Engineer: A phenylalanine on a helix near the chain's end marks this site on inorganic polyphosphate/ATP-NAD kinase.

The target sequence is: MAAQMETIRPLVMVAETESGQSFEALAINEVSLFRQSYQAAKIRITIDGKVRLDELVCDGVMVATPAGSTAYNLSAQGPILPLEAPLLALTPVSPFRPRRWGGALLPKHVTVRMDLLETEKRPVNAVADNNEVKSVRSVTVREAPNSQVAILFDRNHSWDERILTEQFRH

The starting nanobody, our binder, is: EVQLVESGGGLVQPGGSLTLSCAASGSTSDILISAWYRQAPGKKRELVAGIVGDITLGYADSVKGRFTISRDNAKNSVYLQMNSLRAEDTAVYYCAVLEGPGAELSHWGQGTLVTVSS

In silico complex, binder last:
Amino acid sequence: MAAQMETIRPLVMVAETESGQSFEALAINEVSLFRQSYQAAKIRITIDGKVRLDELVCDGVMVATPAGSTAYNLSAQGPILPLEAPLLALTPVSPFRPRRWGGALLPKHVTVRMDLLETEKRPVNAVADNNEVKSVRSVTVREAPNSQVAILFDRNHSWDERILTEQFRH
Amino acid sequence: EVQLVESGGGLVQPGGSLTLSCAASGSTSDILISAWYRQAPGKKRELVAGIVGDITLGYADSVKGRFTISRDNAKNSVYLQMNSLRAEDTAVYYCAVLEGPGAELSHWGQGTLVTVSS
Repeated sequence: MAAQMETIRPLVMVAETESGQSFEALAINEVSLFRQSYQAAKIRITIDGKVRLDELVCDGVMVATPAGSTAYNLSAQGPILPLEAPLLALTPVSPFRPRRWGGALLPKHVTVRMDLLETEKRPVNAVADNNEVKSVRSVTVREAPNSQVAILFDRNHSWDERILTEQFRH
Repeated sequence: EVQLVESGGGLVQPGGSLTLSCAASGSTSDILISAWYRQAPGKKRELVAGIVGDITLGYADSVKGRFTISRDNAKNSVYLQMNSLRAEDTAVYYCAVLEGPGAELSHWGQGTLVTVSS
């Protein structure tokens, strides 16, 4: 058993619902958005105020911490990150458009804003770890500025050489 | 725009060592990830090592324990220390960077040739 206690900063999710309510939750592993029904999600992704994807069509998308990179992120074929890496993983689930977009690595200090498009047809739920907010219209994710949490982390699986192969496409 | 210039390649005997350098210039403040790739004759380009800030992201299995990536922020330079070189390490070595945020497009150097031969 190689698991050890480690201290990390969680993510903060701020979700606004279709009805205009606002919810805030912490996530140790990831914040994920997933379609509520059979209609694909359409998501605009803005990073630090600049639109980077006008429209992602997918089943879902997540922002994962290094600690969470071996959880849902890995199942969605996202990269495993060393715990100390100053990065977040932006990983789609079943992306349809843009074609062959496999995600991105982000600096840990960015603010990620995800705006849900056509929400009457394409409702989407947001989840911060185990905290679900139904039918969101926008979600903002960033590293928590003043919170640290202790986690049990197994360093035996911290490294994944695929992280760089996926990012440096030719 | 970022410009990358590799240096340090050359002819070396098996078991020898070389240090490759990659100097970045231009709009370097947006560089998120730096990496070394290599391409041997008739083979696909392969990842060798990557780094973000001071944190090593990983190495190819074929070079683990022999190669070390490092970064000098003051010089905007990334290095690849190659020890215990083997004939199969013969390749053109490329420096590449990925700009953030969003990690969209890479920039590549022109490459530097490393030949490991008796």

Analyst: Every structure and outcome here comes from computation rather than experiment. Numbering runs sequentially along each chain, with no antibody scheme.

Engineer: What happens to the starting design with V52L and S106G?

Analyst: The modelled interaction gets much weaker. In the start, binder Val52 in CDR2 rests against target Pro86 and Leu87, while Ser106 in CDR3 grazes target Phe168 and Arg169. The candidate has no reliable pose, so neither substitution can be singled out.

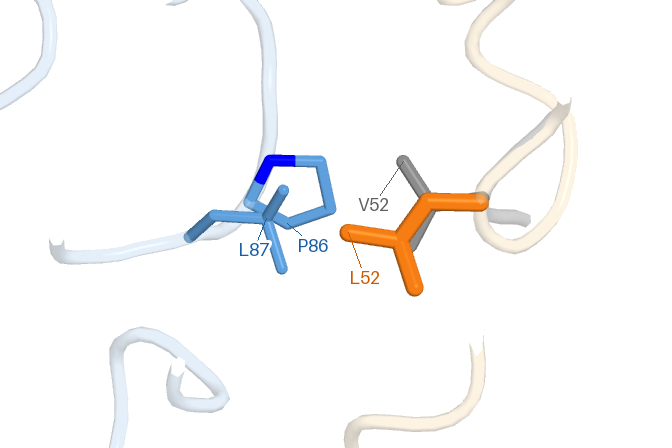
V52L overlaid on the earlier pose near target Pro86 and Leu87, with the old side chain gray, the new orange and target residues blue. These views use one predicted model apiece and draw its polar contacts as dashes; the description keeps to bonds found in a majority of the models.

Engineer: And I55L with G102Y?

Analyst: This pair is predicted to weaken binding. Binder Ile55 lies along target Glu84, Ala85 and Pro86, and binder Gly102 skims the target strand from Ala104 to Leu106. Altered branching or added bulk might fit poorly, but the new placement is uncertain.

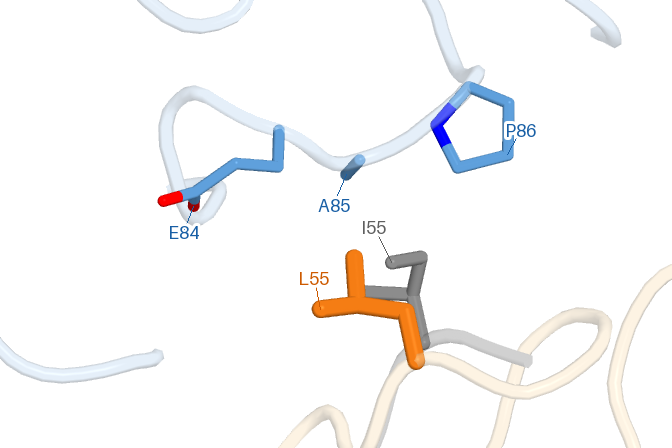
I55L beside target Glu84, Ala85 and Pro86.

Engineer: What about S106R alone?

Analyst: Predicted binding weakens sharply. A long, positive side chain replaces a serine near target Arg169, so repulsion or crowding is plausible, though there is no dependable pose to confirm either.

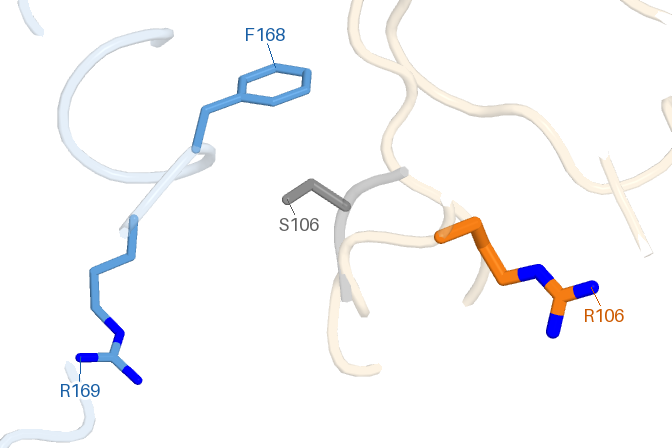
S106R overlaid on the earlier pose near target Phe168 and Arg169.

Engineer: How does A103R fare?

Analyst: The modelled interaction gets much stronger, making this the running best. The CDR3 alanine only brushes target Leu105 and Gln167. Arginine lies against target Pro79, Gly103, Ala104 and Leu105, and hydrogen-bonds to the backbone of target Gly102 and Arg162. Its reach and hydrogen-bond donors probably suit this exposed backbone. The pose also shifts: binder Ala35 and Ala96 leave target Phe168, and binder Ile55 leaves target Ala85.

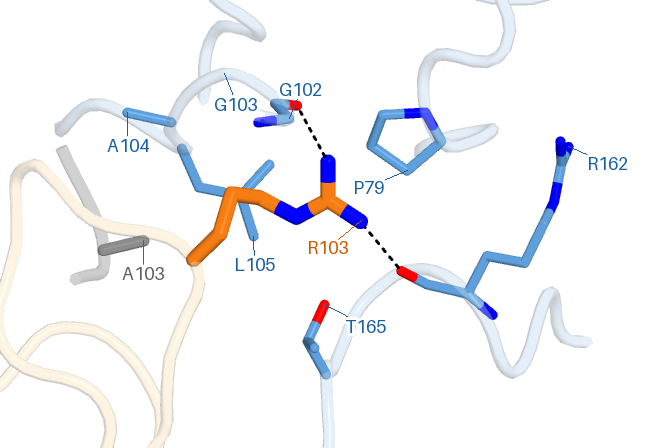
A103R, with the old binder overlaid on the new pose, near target Pro79, Gly102 to Leu105 and Arg162.

Engineer: On that background, what do I55H and P101F do?

Analyst: They are predicted to strengthen binding, and both carry forward. Binder Pro101 touches target Ile47, Arg52 and Leu106. Phenylalanine keeps those, adds target Leu53, Leu90, Trp101 and Ala104, and forms a backbone hydrogen bond with target Leu105. Its ring seems to fill a largely hydrophobic pocket. Binder His55 retains contact with target Glu84 and Pro86 and adds a hydrogen bond to the Glu84 backbone. Either substitution could contribute.

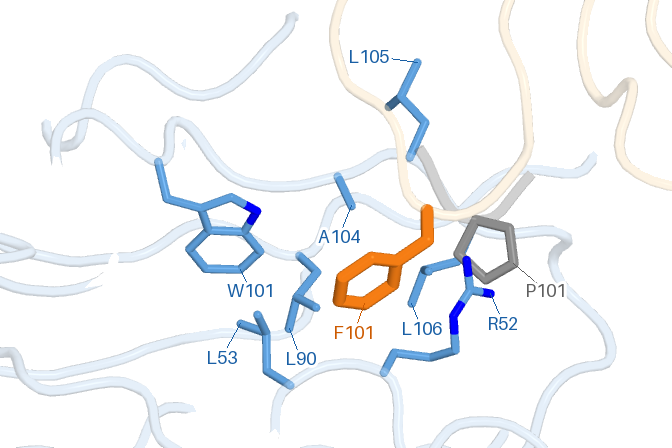
P101F among target Arg52, Leu53, Leu90, Trp101 and Ala104 to Leu106.

Engineer: What follows from R103S?

Analyst: The modelled interaction gets weaker. In the running best, binder Arg103 hydrogen-bonds to the backbone of target Gln77 and Gly102 and rests on target Pro79 and Gly103. Serine, apparently too short, only grazes target Gly103 and Gln167. Binder Phe101 and Gly102 also lose their backbone bonds to target Leu105, and new contacts with target Phe168 and His170 do not seem to compensate.

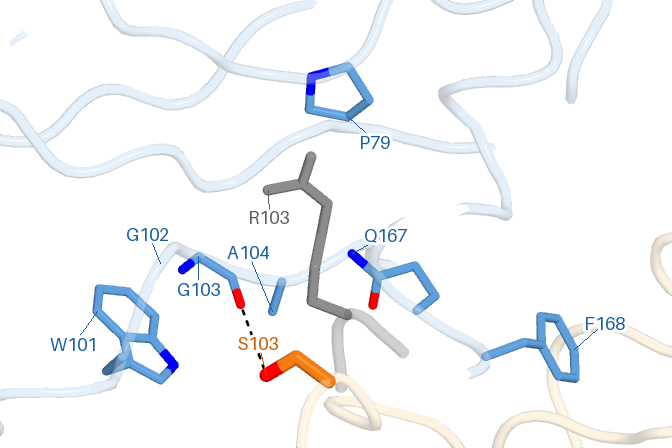
R103S near target Pro79, Trp101 to Ala104 and Gln167.

Engineer: And I33W together with Y59F?

Analyst: They are predicted to weaken binding greatly. Binder Ile33 in CDR1 lightly touches target Leu87 and Leu105, while binder Tyr59 has no stable target contact. Tryptophan may be too large, but without a trustworthy pose that remains a guess.

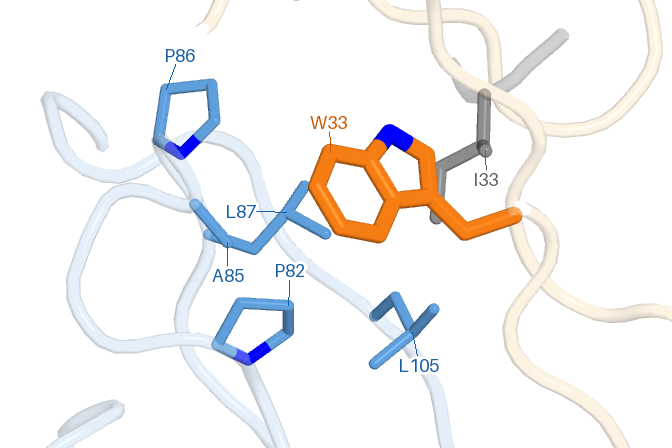
I33W near target Pro82, Ala85, Pro86, Leu87 and Leu105.

Engineer: How about G100Q with L105F?

Analyst: The modelled interaction gets stronger, and this candidate becomes the running best. Binder Gly100 hardly meets target Arg52 and Leu105, whereas glutamine settles against target Pro107. Binder position 105 makes no lasting target contact as either leucine or phenylalanine. The added glutamine contact is a plausible explanation, but neither substitution appears alone.

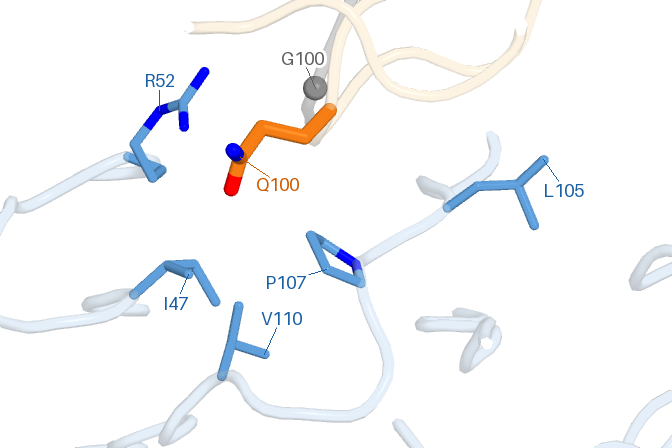
G100Q near target Ile47, Arg52, Leu105, Pro107 and Val110.

Engineer: What do L32N and L98G give?

Analyst: A much weaker modelled interaction. Binder Leu32 nestles against target Leu87, Leu105, Leu106 and Pro107, and binder Leu98 also meets target Leu105. A polar asparagine and a glycine would presumably strip hydrophobic cover from this patch. The candidate cannot be placed reliably, and each substitution's share is unknown.

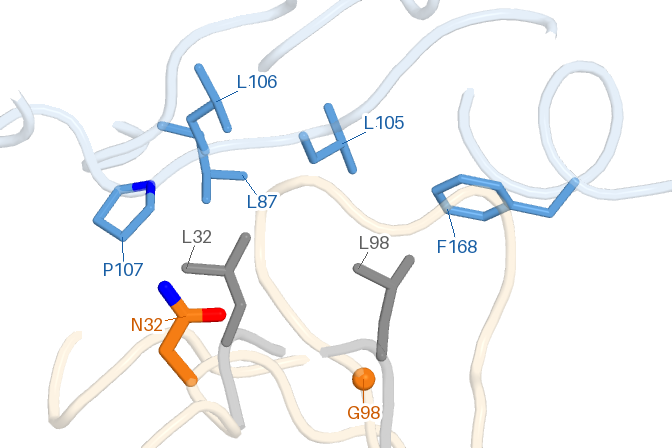
L32N and L98G overlaid on the earlier pose near target Leu87 and Leu105 to Pro107.

Engineer: And G102L by itself?

Analyst: It is predicted to weaken binding. Leucine preserves the glycine's backbone hydrogen bond with target Leu105, but neighbouring binder Phe101 loses contact with target Trp101. A side chain here may disturb how the ring sits.

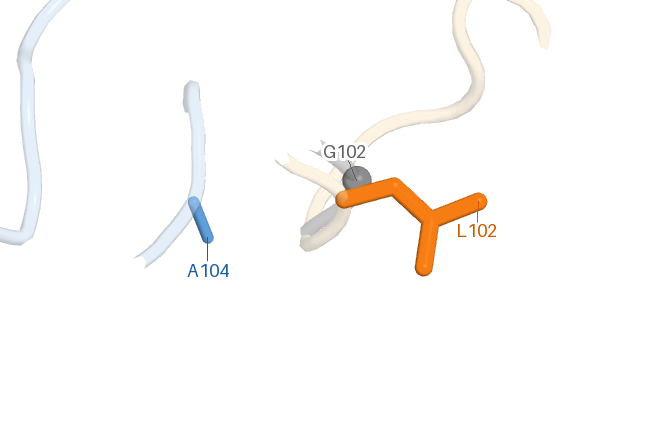
G102L beside target Ala104.

Engineer: What about F101L with R103L?

Analyst: The modelled interaction gets far weaker. Binder Leu101 keeps the backbone bond but, of the pocket residues, reaches only target Arg52 and Ala104. Binder Leu103 lies against target Pro79 and Gly102 to Ala104, yet cannot supply arginine's hydrogen bond to target Gln77. Both losses may matter.

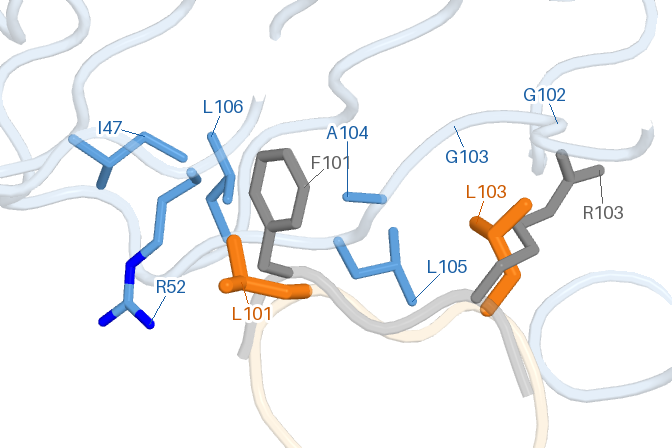
F101L and R103L near target Ile47, Arg52 and Gly102 to Leu106.

Engineer: How does F101I do alone?

Analyst: Predicted binding weakens steeply. Isoleucine retains target Ile47, Arg52 and the backbone bond, but gives up target Leu53, Leu90, Trp101, Ala104 and Leu106. Binder Arg103 also loses its bond to target Gln77. Hydrophobicity alone seems insufficient without the ring's size and flat shape.

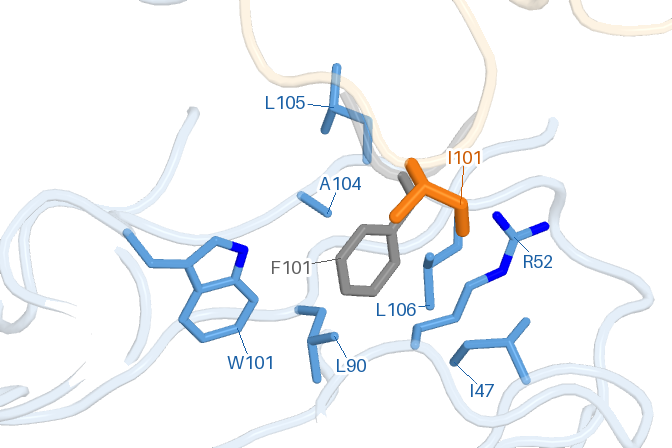
F101I among target Ile47, Arg52, Leu90, Trp101 and Ala104 to Leu106.

Engineer: And F101Y paired with R103S?

Analyst: The modelled interaction gets much weaker. Tyrosine keeps the backbone bond and target Ile47, Arg52 and Leu106, but misses the rest of the pocket, while serine merely brushes target Gly103. R103S alone costs less on an earlier background, which suggests that the pocket also tolerates tyrosine's hydroxyl poorly.

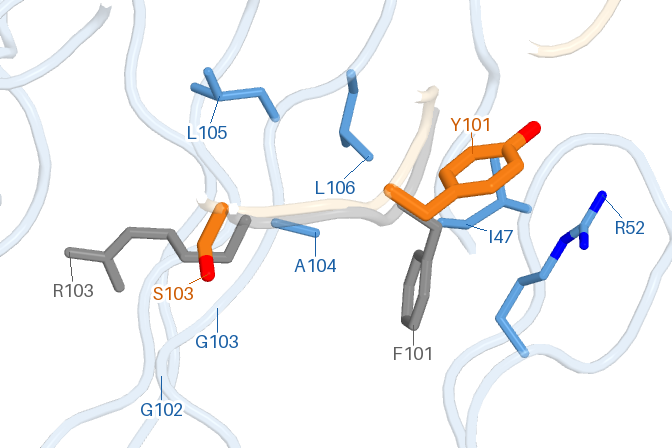
F101Y and R103S near target Ile47, Arg52 and Gly102 to Leu106.

Engineer: What comes of V52H and F105K?

Analyst: They are predicted to weaken binding substantially, leaving no credible pose. Binder Val52 sits against target Pro86 and Leu87, while binder Phe105 has no consistent contact. Both candidates that enlarge Val52 fare badly, hinting at limited room, though each carries another substitution.

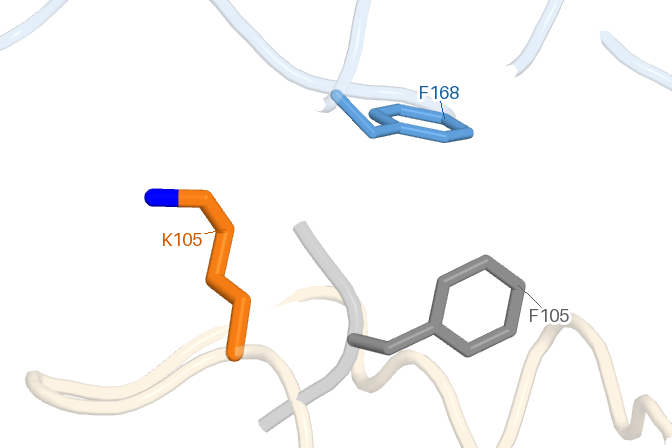
F105K overlaid on the earlier pose near target Phe168.

Engineer: And H55V?

Analyst: The modelled interaction is essentially unchanged, and the running best keeps histidine. Valine holds on to target Pro86 but loses both the contact and the hydrogen bond with target Glu84, so those probably add little.

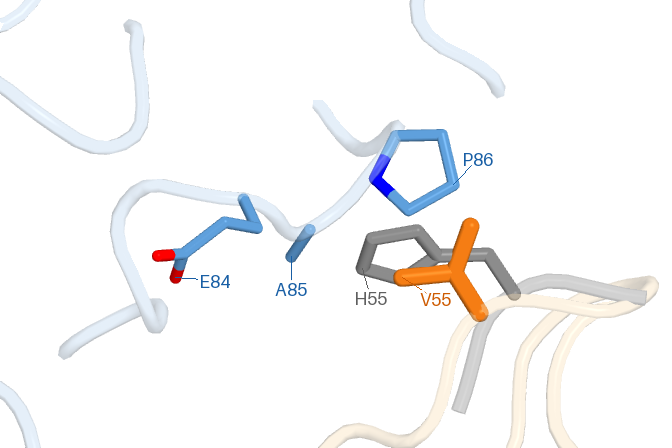
H55V beside target Glu84, Ala85 and Pro86.

Engineer: Which candidate is best overall?

Analyst: The one carrying I55H, G100Q, P101F, A103R and L105F. Its interface is confidently modelled, and its predicted binding is much stronger than the start's.

Its sequence is: EVQLVESGGGLVQPGGSLTLSCAASGSTSDILISAWYRQAPGKKRELVAGIVGDHTLGYADSVKGRFTISRDNAKNSVYLQMNSLRAEDTAVYYCAVLEQFGREFSHWGQGTLVTVSS

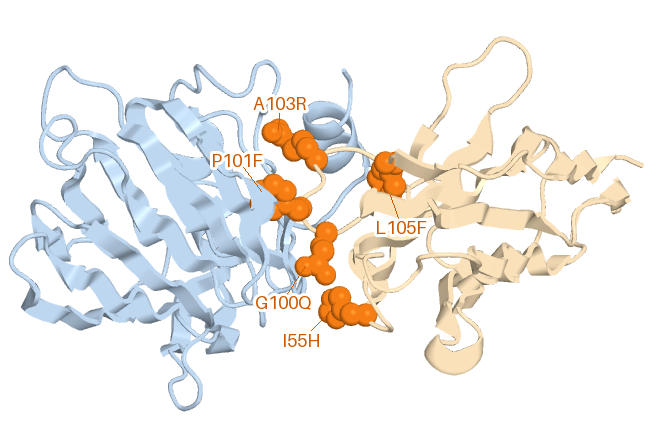
The whole final complex, with the target pale blue, the binder pale orange and side chains that differ from the start as orange spheres.

Engineer: What does this target want from a binder?

Analyst: The predictions favor a CDR3 whose backbone pairs with target Leu105. On the binder, Phe101 fills the hydrophobic pocket, Gly102 stays small, and Arg103 reaches the target's loop backbone with hydrogen-bond donors. Paired substitutions suggest, less firmly, keeping binder Leu32 and Leu98 hydrophobic, Val52 compact and Gln100 against target Pro107. Binder position 55 accepts histidine or valine. The predictions disfavor aliphatic replacements for binder Phe101, and probably tyrosine too, along with bulk at 102, serine at 103 and arginine at 106.